# Designing a nanobody against 4-hydroxybenzoyl-CoA thioesterase

The target was 4-hydroxybenzoyl-CoA thioesterase from Variovorax.

Target sequence: MNVEIGFKHCDPAGIVFYPRYAEMVNDVVEHWFKHGLGVDFDCLHRVRRIAIPTVKLNCEFRAPSRLSEILIASLKVVAAGRSSLALRVDFEGQDEQPRVEVEVKLVFVAMETMRPMEIPADLRQSMQAY

Starting nanobody, numbered sequentially along the chain: QVQLVESGGGSVQAGGSLRLSCAASGSNFSIIMSGWYRQAPGKQRELVAAIENNGRTSYADFVKGRFTISRDNAKNTVYLQMNSLKPEDTAVYYCKALVVSDSDDDDVYEYWGQGTQVTVSS

Structure prediction before any mutation:
């Protein structure tokens, strides 16, 4: 997934302000659900009544990114527990140099009961490709 | 380890407003999701509104835009602003939270408050 660095991501010096990577990570995960797993967030929340709150987000900042750069974001499934999902999201420059490395942990929650639930079998199956 | 305390309930005339608060206290906890439930006499407890740690909100259909859930992270407090109250909104309102500890991947805990009464008279 390509991410173009715009003015909204940057501090006055044209360098990405680090909290903006958390927003970019959410965009990567949302894109992955839609295009990788085949279930967009509207279907997940409205139709299936499933929430996926973020439990943990760890970032390692390797190098700065600048206004007008295009980053390449990649996602890998690290582990899928009963209700939890651990992901790795990496942002690289066009030169394939690492910029930010992120570990994300999500929990699947049934919205009607607000209780942790098993990852749906169809999503678990689709995750195996990643 | 985590305690939830509701406040702000009481009696109000139909068409009035109330603001419920749910304060969370304890040590070394992170709330990933909070919500309000209600239970009228003789009925099952039902979801009213929920808010996730990223700010995403959801509401039961009967709310119809009359209630708003919000959060103040600095105070570990969740609010339910209830406007245009109707007699059928009379119930005990409960706060619920999902909390993570730092010990395990699946270590998500459920906590409930003790409830606060809301009474709407015609």
């Amino acid at each position: 997934m390509n991410v173009e660095i715009g003015f909204k991501h940057c501090d006055p010096a044209g360098i990405v302000f680090y909290p903006r990577y958390a927003e970019m990570v959410n965009d990567v995960v949302e894109h992955w659900f839609k295009h990788g797993l085949g279930v967009d967030f509207d279907c997940l929340h409205r139709v299936r009544r499933i929430a996926i709150p973020t439990v943990k987000l760890n970032c390692e900042f390797r190098a700065p990114s600048r206004l007008s750069e295009i980053l390449i974001a990649s996602l890998k499934v690290v582990a899928a527990g009963r209700s939890s999902l651990a992901l790795r999201v990496d942002f690289e420059g066009q030169d394939e140099q690492p910029r930010v490395e992120v570990e994300v942990k999500l929990v699947f929650v049934a919205m009607e009961t607000m209780r942790p639930m098993e990852i749906p079998a169809d999503l678990r199956q689709s995750m195996q490709a990643y | 380890q985590v305690q939830l305390v509701e406040s702000g309930g009481g009696s109000v005339q139909a068409g009035g407003s109330l603001r419920l608060s749910c304060a969370a206290s304890g040590s070394n906890f992170s709330i990933i999701m909070s919500g309000w439930y209600r239970q009228a006499p003789g009925k099952q407890r039902e979801l009213v509104a929920a808010i996730e740690n990223n700010g995403r909100t959801s509401y039961a259909d009967f709310v119809k835009g009359r209630f708003t859930i919000s959060r103040d992270n600095a105070k570990n407090t969740v609010y339910l602003q209830m406007n245009s109250l109707k007699p059928e909104d009379t119930a005990v309102y409960y706060c619920k939270a999902l909390v993570v500890s730092d010990s395990d991947d699946d270590d998500v805990y459920e906590y409930w408050g003790q409830g606060t009464q809301v009474t709407v008279s015609s």

All structures and effects described here were predicted by computation, not measured.

## The CDR loops and the target's nonpolar surface

The first variant combined I32W in CDR1 with L98F and D106Y in CDR3, and was predicted to be very harmful. In the baseline, the starting nanobody, I32 lay against target P53 and V55, L98 lay against target V109 and M114, and D106 had no lasting contact. The variant could not be placed reliably on the target. Aromatic rings may have crowded sites suited to smaller side chains, but no single substitution could be blamed.

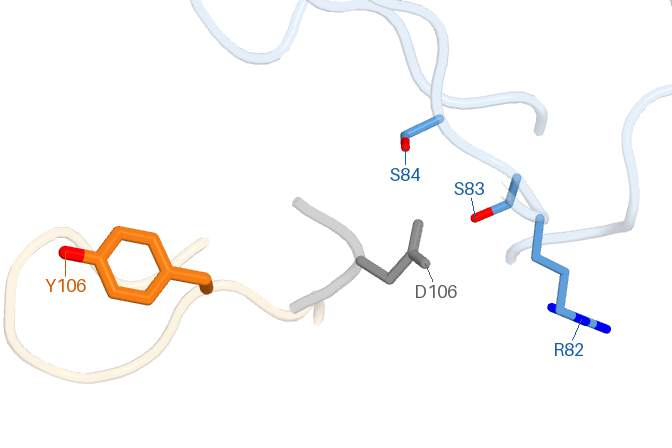
D106Y near target R82, S83 and S84, with the variant laid onto the earlier pose (old side chain gray, new one orange, target residues blue). Each close-up shows one of several predicted models, with close polar atoms joined by dashes; a bond that most other predictions lack is treated as absent in the text.

N53M, in CDR2, was predicted to be harmless. The asparagine had hydrogen-bonded to the backbone of target T54, whereas methionine found no regular partner. New contacts may have compensated: framework residues Y37 and L47 reached target M111, and the backbone of binder D105 bonded to target K105. With no net gain, the baseline stood.

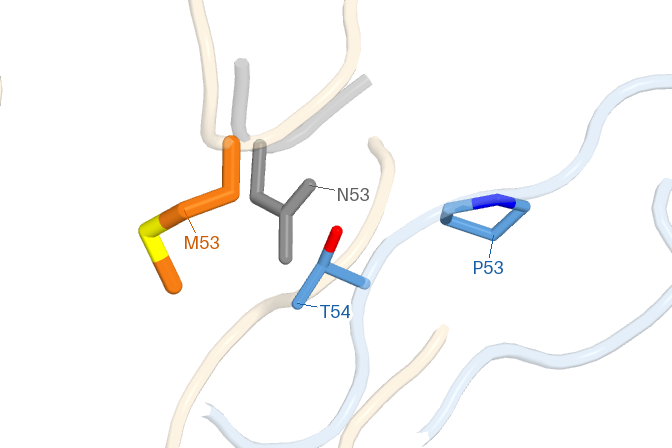
N53M beside target P53 and T54.

The CDR1 substitution M33D was expected to give a much weaker binder. Methionine had rested on target A51 and M114, and with aspartate no dependable pose emerged. Burying a charge among nonpolar groups costs it its water, which probably explained the result.

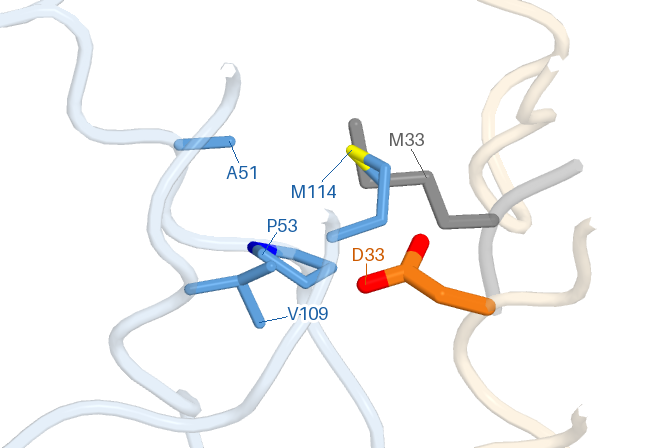
M33D with target A51, P53, V109 and M114.

Next came M33F together with V99T and D107A in CDR3, a combination predicted to be harmful. Phenylalanine kept methionine's contacts with target A51 and M114 and also reached V109, while positions 99 and 107 stayed clear of the target before and after. The rigid ring was a plausible cause, although this variant did not isolate it.

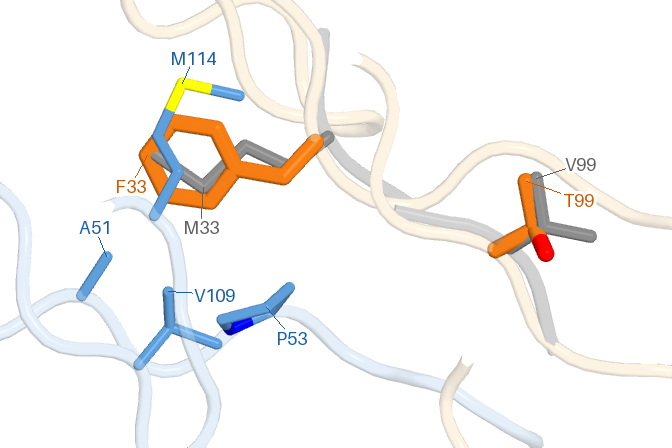
M33F and V99T, shown with target A51, P53, V109 and M114.

R56Q, in CDR2, left predicted binding about the same and was not kept. Arginine had both hydrogen-bonded to target H45 and leaned against it; glutamine only leaned against it. That bond, and the positive charge, therefore seemed dispensable in this baseline.

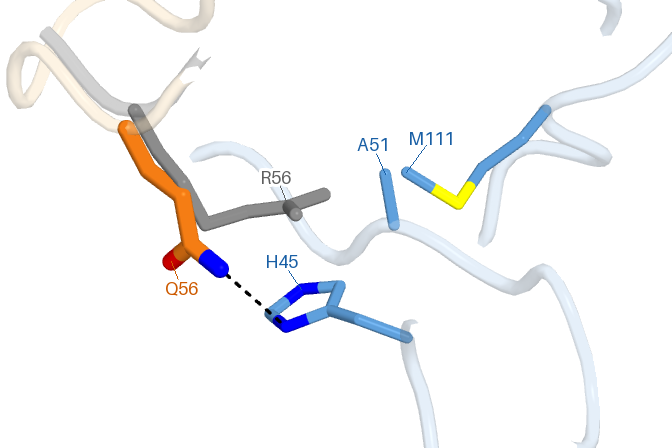
R56Q near target H45, A51 and M111.

With V100L in CDR3, the nanobody was expected to be a weaker binder. Both side chains touched target V55, so the contacts did not explain the loss. Compact valine may simply have fitted the space better than the longer leucine.

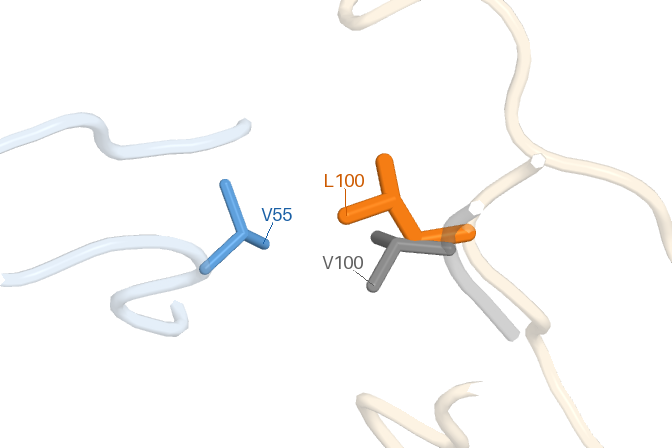
V100L against target V55.

G35D, at the end of CDR1, was predicted to be severely harmful. Glycine had only grazed target M114, and the aspartate variant had no convincing placement. A residue with little contact can still matter: glycine probably left room where a charged side chain could be neither accommodated nor solvated.

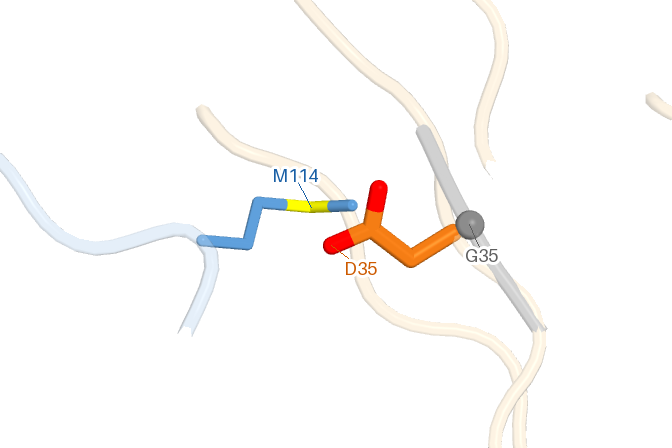
G35D near target M114, with the variant laid onto the earlier pose.

For M33V, back in CDR1, the prediction was a far weaker binder. Valine still touched target M114 but lost A51. Elsewhere, binder L98 met target R115 and binder D104 formed a salt bridge with target K56, without rescuing the design. Nonpolar character alone was evidently insufficient, and methionine's reach seemed to matter.

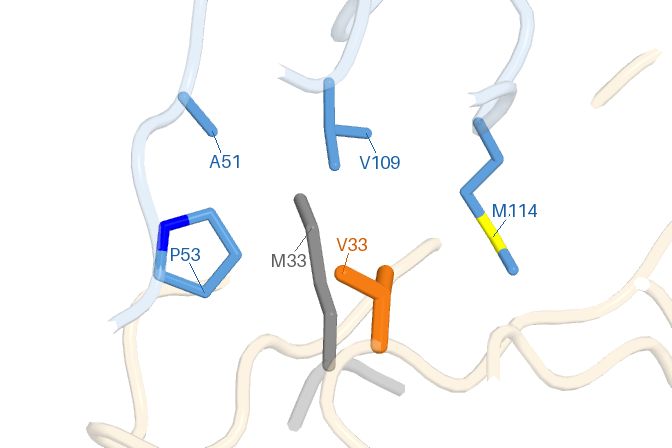
M33V with target A51, P53, V109 and M114.

Combining R56G in CDR2 with V100I and D106N in CDR3 was predicted to be harmful. Glycine gave up arginine's hold on target H45, isoleucine stayed on V55, and asparagine added a hydrogen bond to target K105 that aspartate had lacked. Binder M33 gained target V109, and binder Y37 and L47 gained M111, but binder V108 lost target V107. These gains apparently did not cover the costs, which could not be assigned to one substitution.

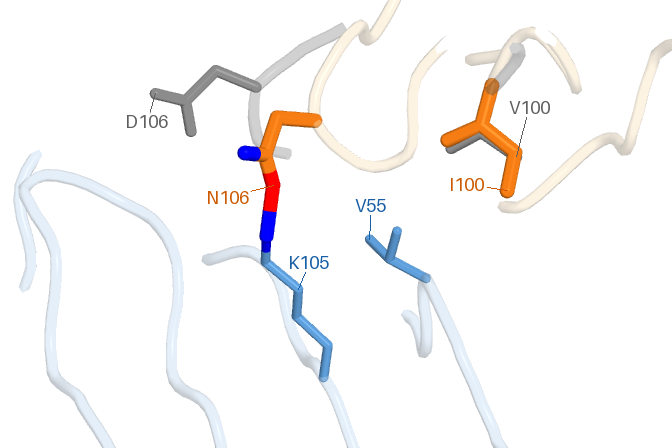
D106N and V100I near target K105 and V55, with the old binder laid onto the new pose.

M33Y, on its own, was expected to weaken binding. Like phenylalanine, tyrosine retained target A51 and M114 and added V109, so extra contact did not mean a better fit. Taken together, the substitutions at this CDR1 position suggested a site that suited a long, flexible, nonpolar chain better than a charged, short or aromatic one.

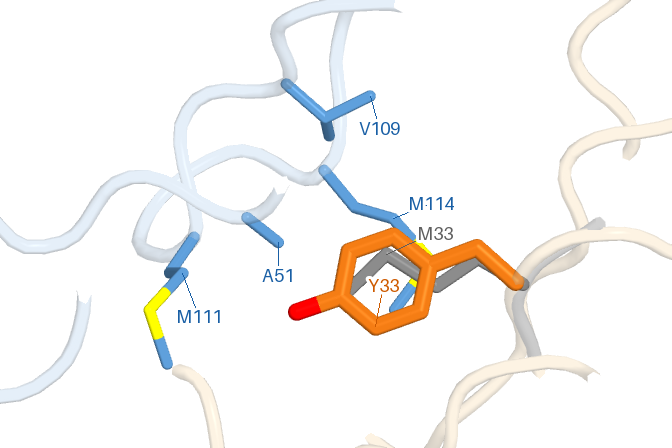
M33Y among target A51, V109, M111 and M114.

The neighboring substitution S34M was predicted to be helpful, and this variant became the baseline. Serine and methionine both merely brushed target M114, so contacts offered no explanation. This position usually points into a nanobody's core, where methionine may have supported CDR1 better than the small, polar serine.

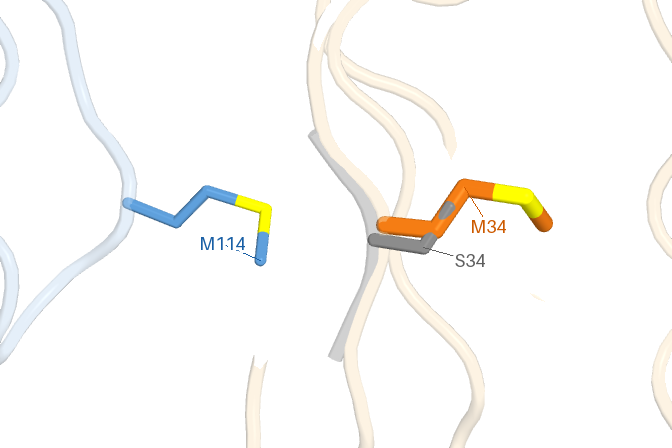
S34M near target M114.

## CDR3 and the target's strands and adjoining loop

Adding V108Y in CDR3 gave a design expected to be a stronger binder. Valine had touched target V107 and P116; tyrosine kept both and extended to V55, probably covering this nonpolar surface more fully. Binder M33, L47 and E52 also gained contact with target V109, M111 and P53, respectively. Hydrogen bonds from binder R56 to target H45 and from binder K96 to the M114 backbone were lost, yet the trade appeared favorable, and Y108 was carried forward.

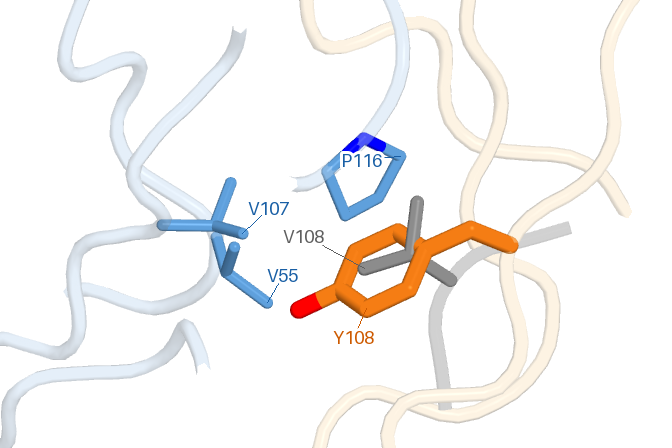
V108Y with target V55, V107 and P116.

N28G in CDR1, with S103D and E110D in CDR3, was predicted to be helpful as a set, and all three entered the baseline. Position 28 had no persistent contact in either form. The backbone hydrogen bond from S103 to target K105 disappeared, while binder D105 took up such a bond and settled against that lysine. D110 preserved the glutamate's packing and salt bridge with target R115 on a shorter side chain. A better arrangement of the acidic loop beside these basic residues was one possible reason, but the individual contributions were unresolved.

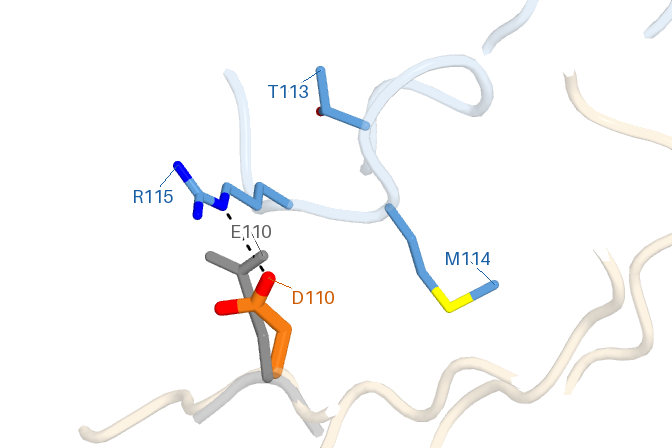
E110D beside target T113, M114 and R115.

V99T, now made alone in CDR3, was predicted to be harmless and was not adopted. Neither valine nor the similarly shaped, more polar threonine engaged the target. Although the baseline had changed since, this hinted that V99T had not caused the loss seen when it accompanied M33F.

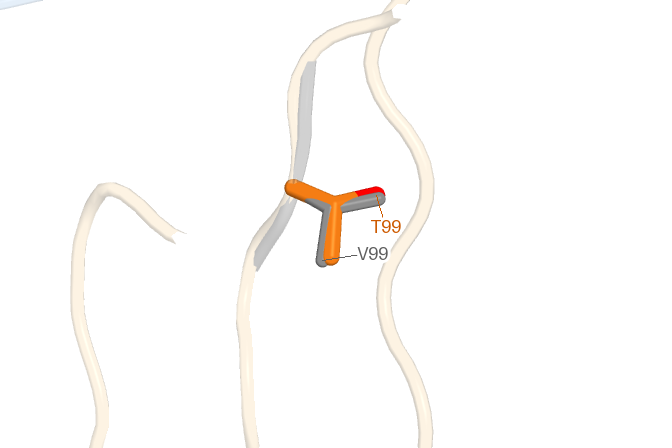
V99T, with no target residue close enough to be drawn.

D107L, also in CDR3, made no clear difference to expected binding, so the aspartate stayed. Neither residue held a contact with the target, although binder E52 slipped off target A51. Exchanging a charge for a hydrocarbon chain probably mattered little because this position had no partner.

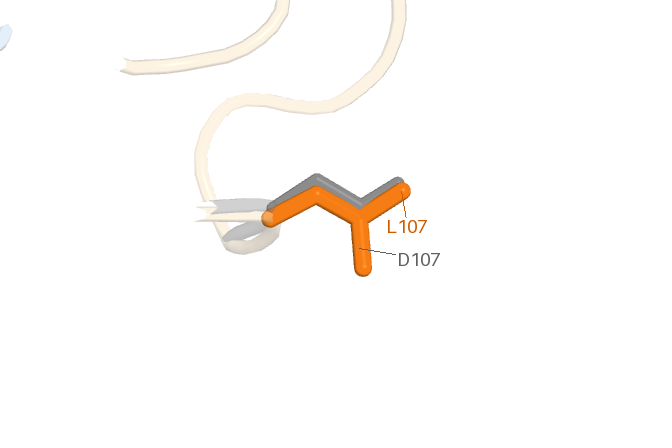
D107L, with no target residue within drawing range.

## CDR1, CDR2 and the target's helices

A variant carrying M34Y in CDR1 and N54L and S58Q in CDR2 was expected to be a weaker binder. Position 34 still only skimmed target M114. N54 had touched and hydrogen-bonded to target N26, whereas leucine, whose side chain cannot form such bonds, lay against T54. Glutamine at 58 kept serine's contact with target M111 but lost its hydrogen bond to H45.

Binder R56 picked up a bond to N26, but binder I32, E52 and N53 lost their packing against target P53, A51 and T54, respectively. Disruption of the polar CDR2 contacts may have loosened the fit, though the tyrosine could also have contributed. The baseline was retained.

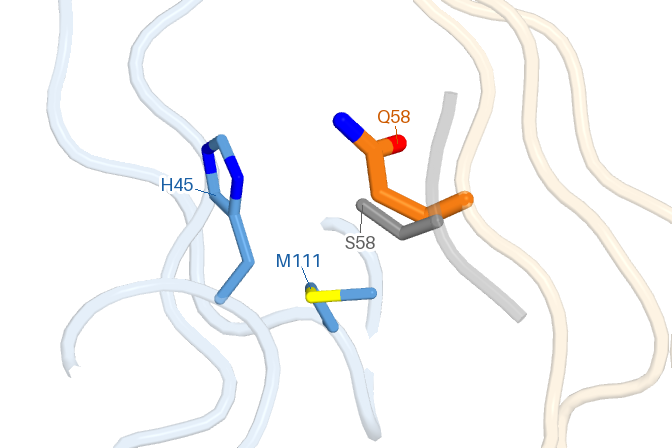
S58Q near target H45 and M111.

T57D, in CDR2, was predicted to be harmless but no improvement, and was left out. Threonine and aspartate both made only glancing contact with target H45, so the new charge presumably had little to interact with. Binder M33 lost its packing on target P53, and binder N53 on T54, at no evident cost.

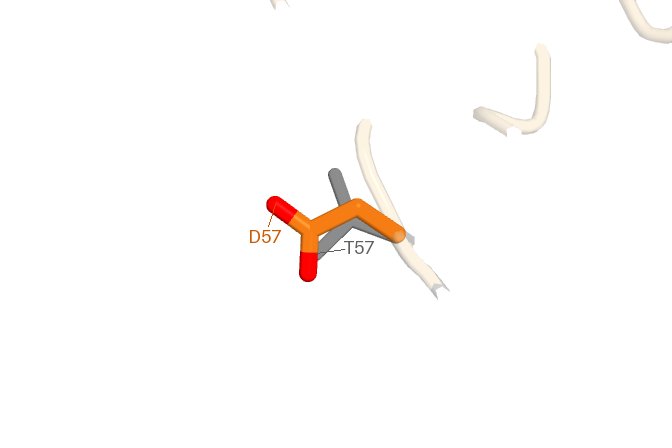
T57D, with no target residue near enough to be shown.

## The interface as a whole

The best design carried N28G, S34M, S103D, V108Y and E110D. It was expected to be a much stronger binder than the starting nanobody, and its interface was modelled with confidence.

Final sequence: QVQLVESGGGSVQAGGSLRLSCAASGSGFSIIMMGWYRQAPGKQRELVAAIENNGRTSYADFVKGRFTISRDNAKNTVYLQMNSLKPEDTAVYYCKALVVSDDDDDDYYDYWGQGTQVTVSS

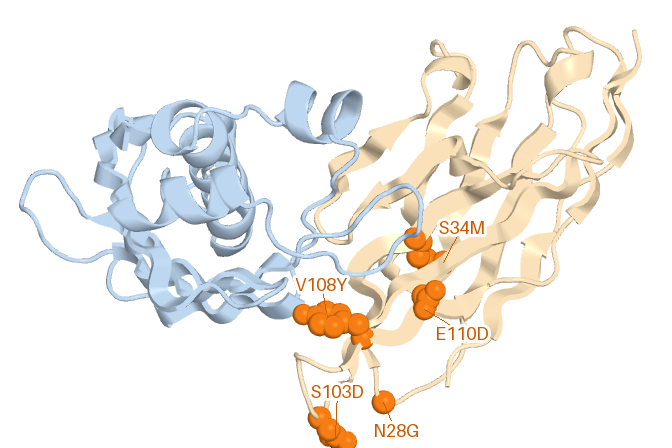
The whole final complex, with the target pale blue, the binder pale orange and the side chains that differ from the start as orange spheres.

The predictions favored closely fitted nonpolar side chains over target A51, P53, V55, V107, V109, M114 and P116. Binder I32, M33, L98, V100 and Y108 covered this surface, while framework Y37 and L47 met target M111. The best-supported choices were flexible methionine at 33, compact valine at 100 and a broad tyrosine at 108, with methionine at 34 and room left by glycine at 35.

Around this surface, the models favored polar partners. Binder N53, N54 and S58 hydrogen-bonded to target T54, N26 and H45, respectively; binder R56 paired with target E30, and K96 bonded to the T113 backbone. Acidic CDR3 residues met the target's positive charges, with D105 and D106 at K105 and D110 at R115. Not every polar contact seemed essential, since positions 53 and 56 each tolerated a substitution in the starting design.

The predictions argued against aspartate at 33 or 35, valine or an aromatic ring at 33, and leucine at 100. The combined aromatic substitutions at 32, 98 and 106 were also disfavored, as were the combinations that removed R56 or replaced N54 and S58. Positions 57, 99 and 107 accepted the changes tried but offered no predicted gain.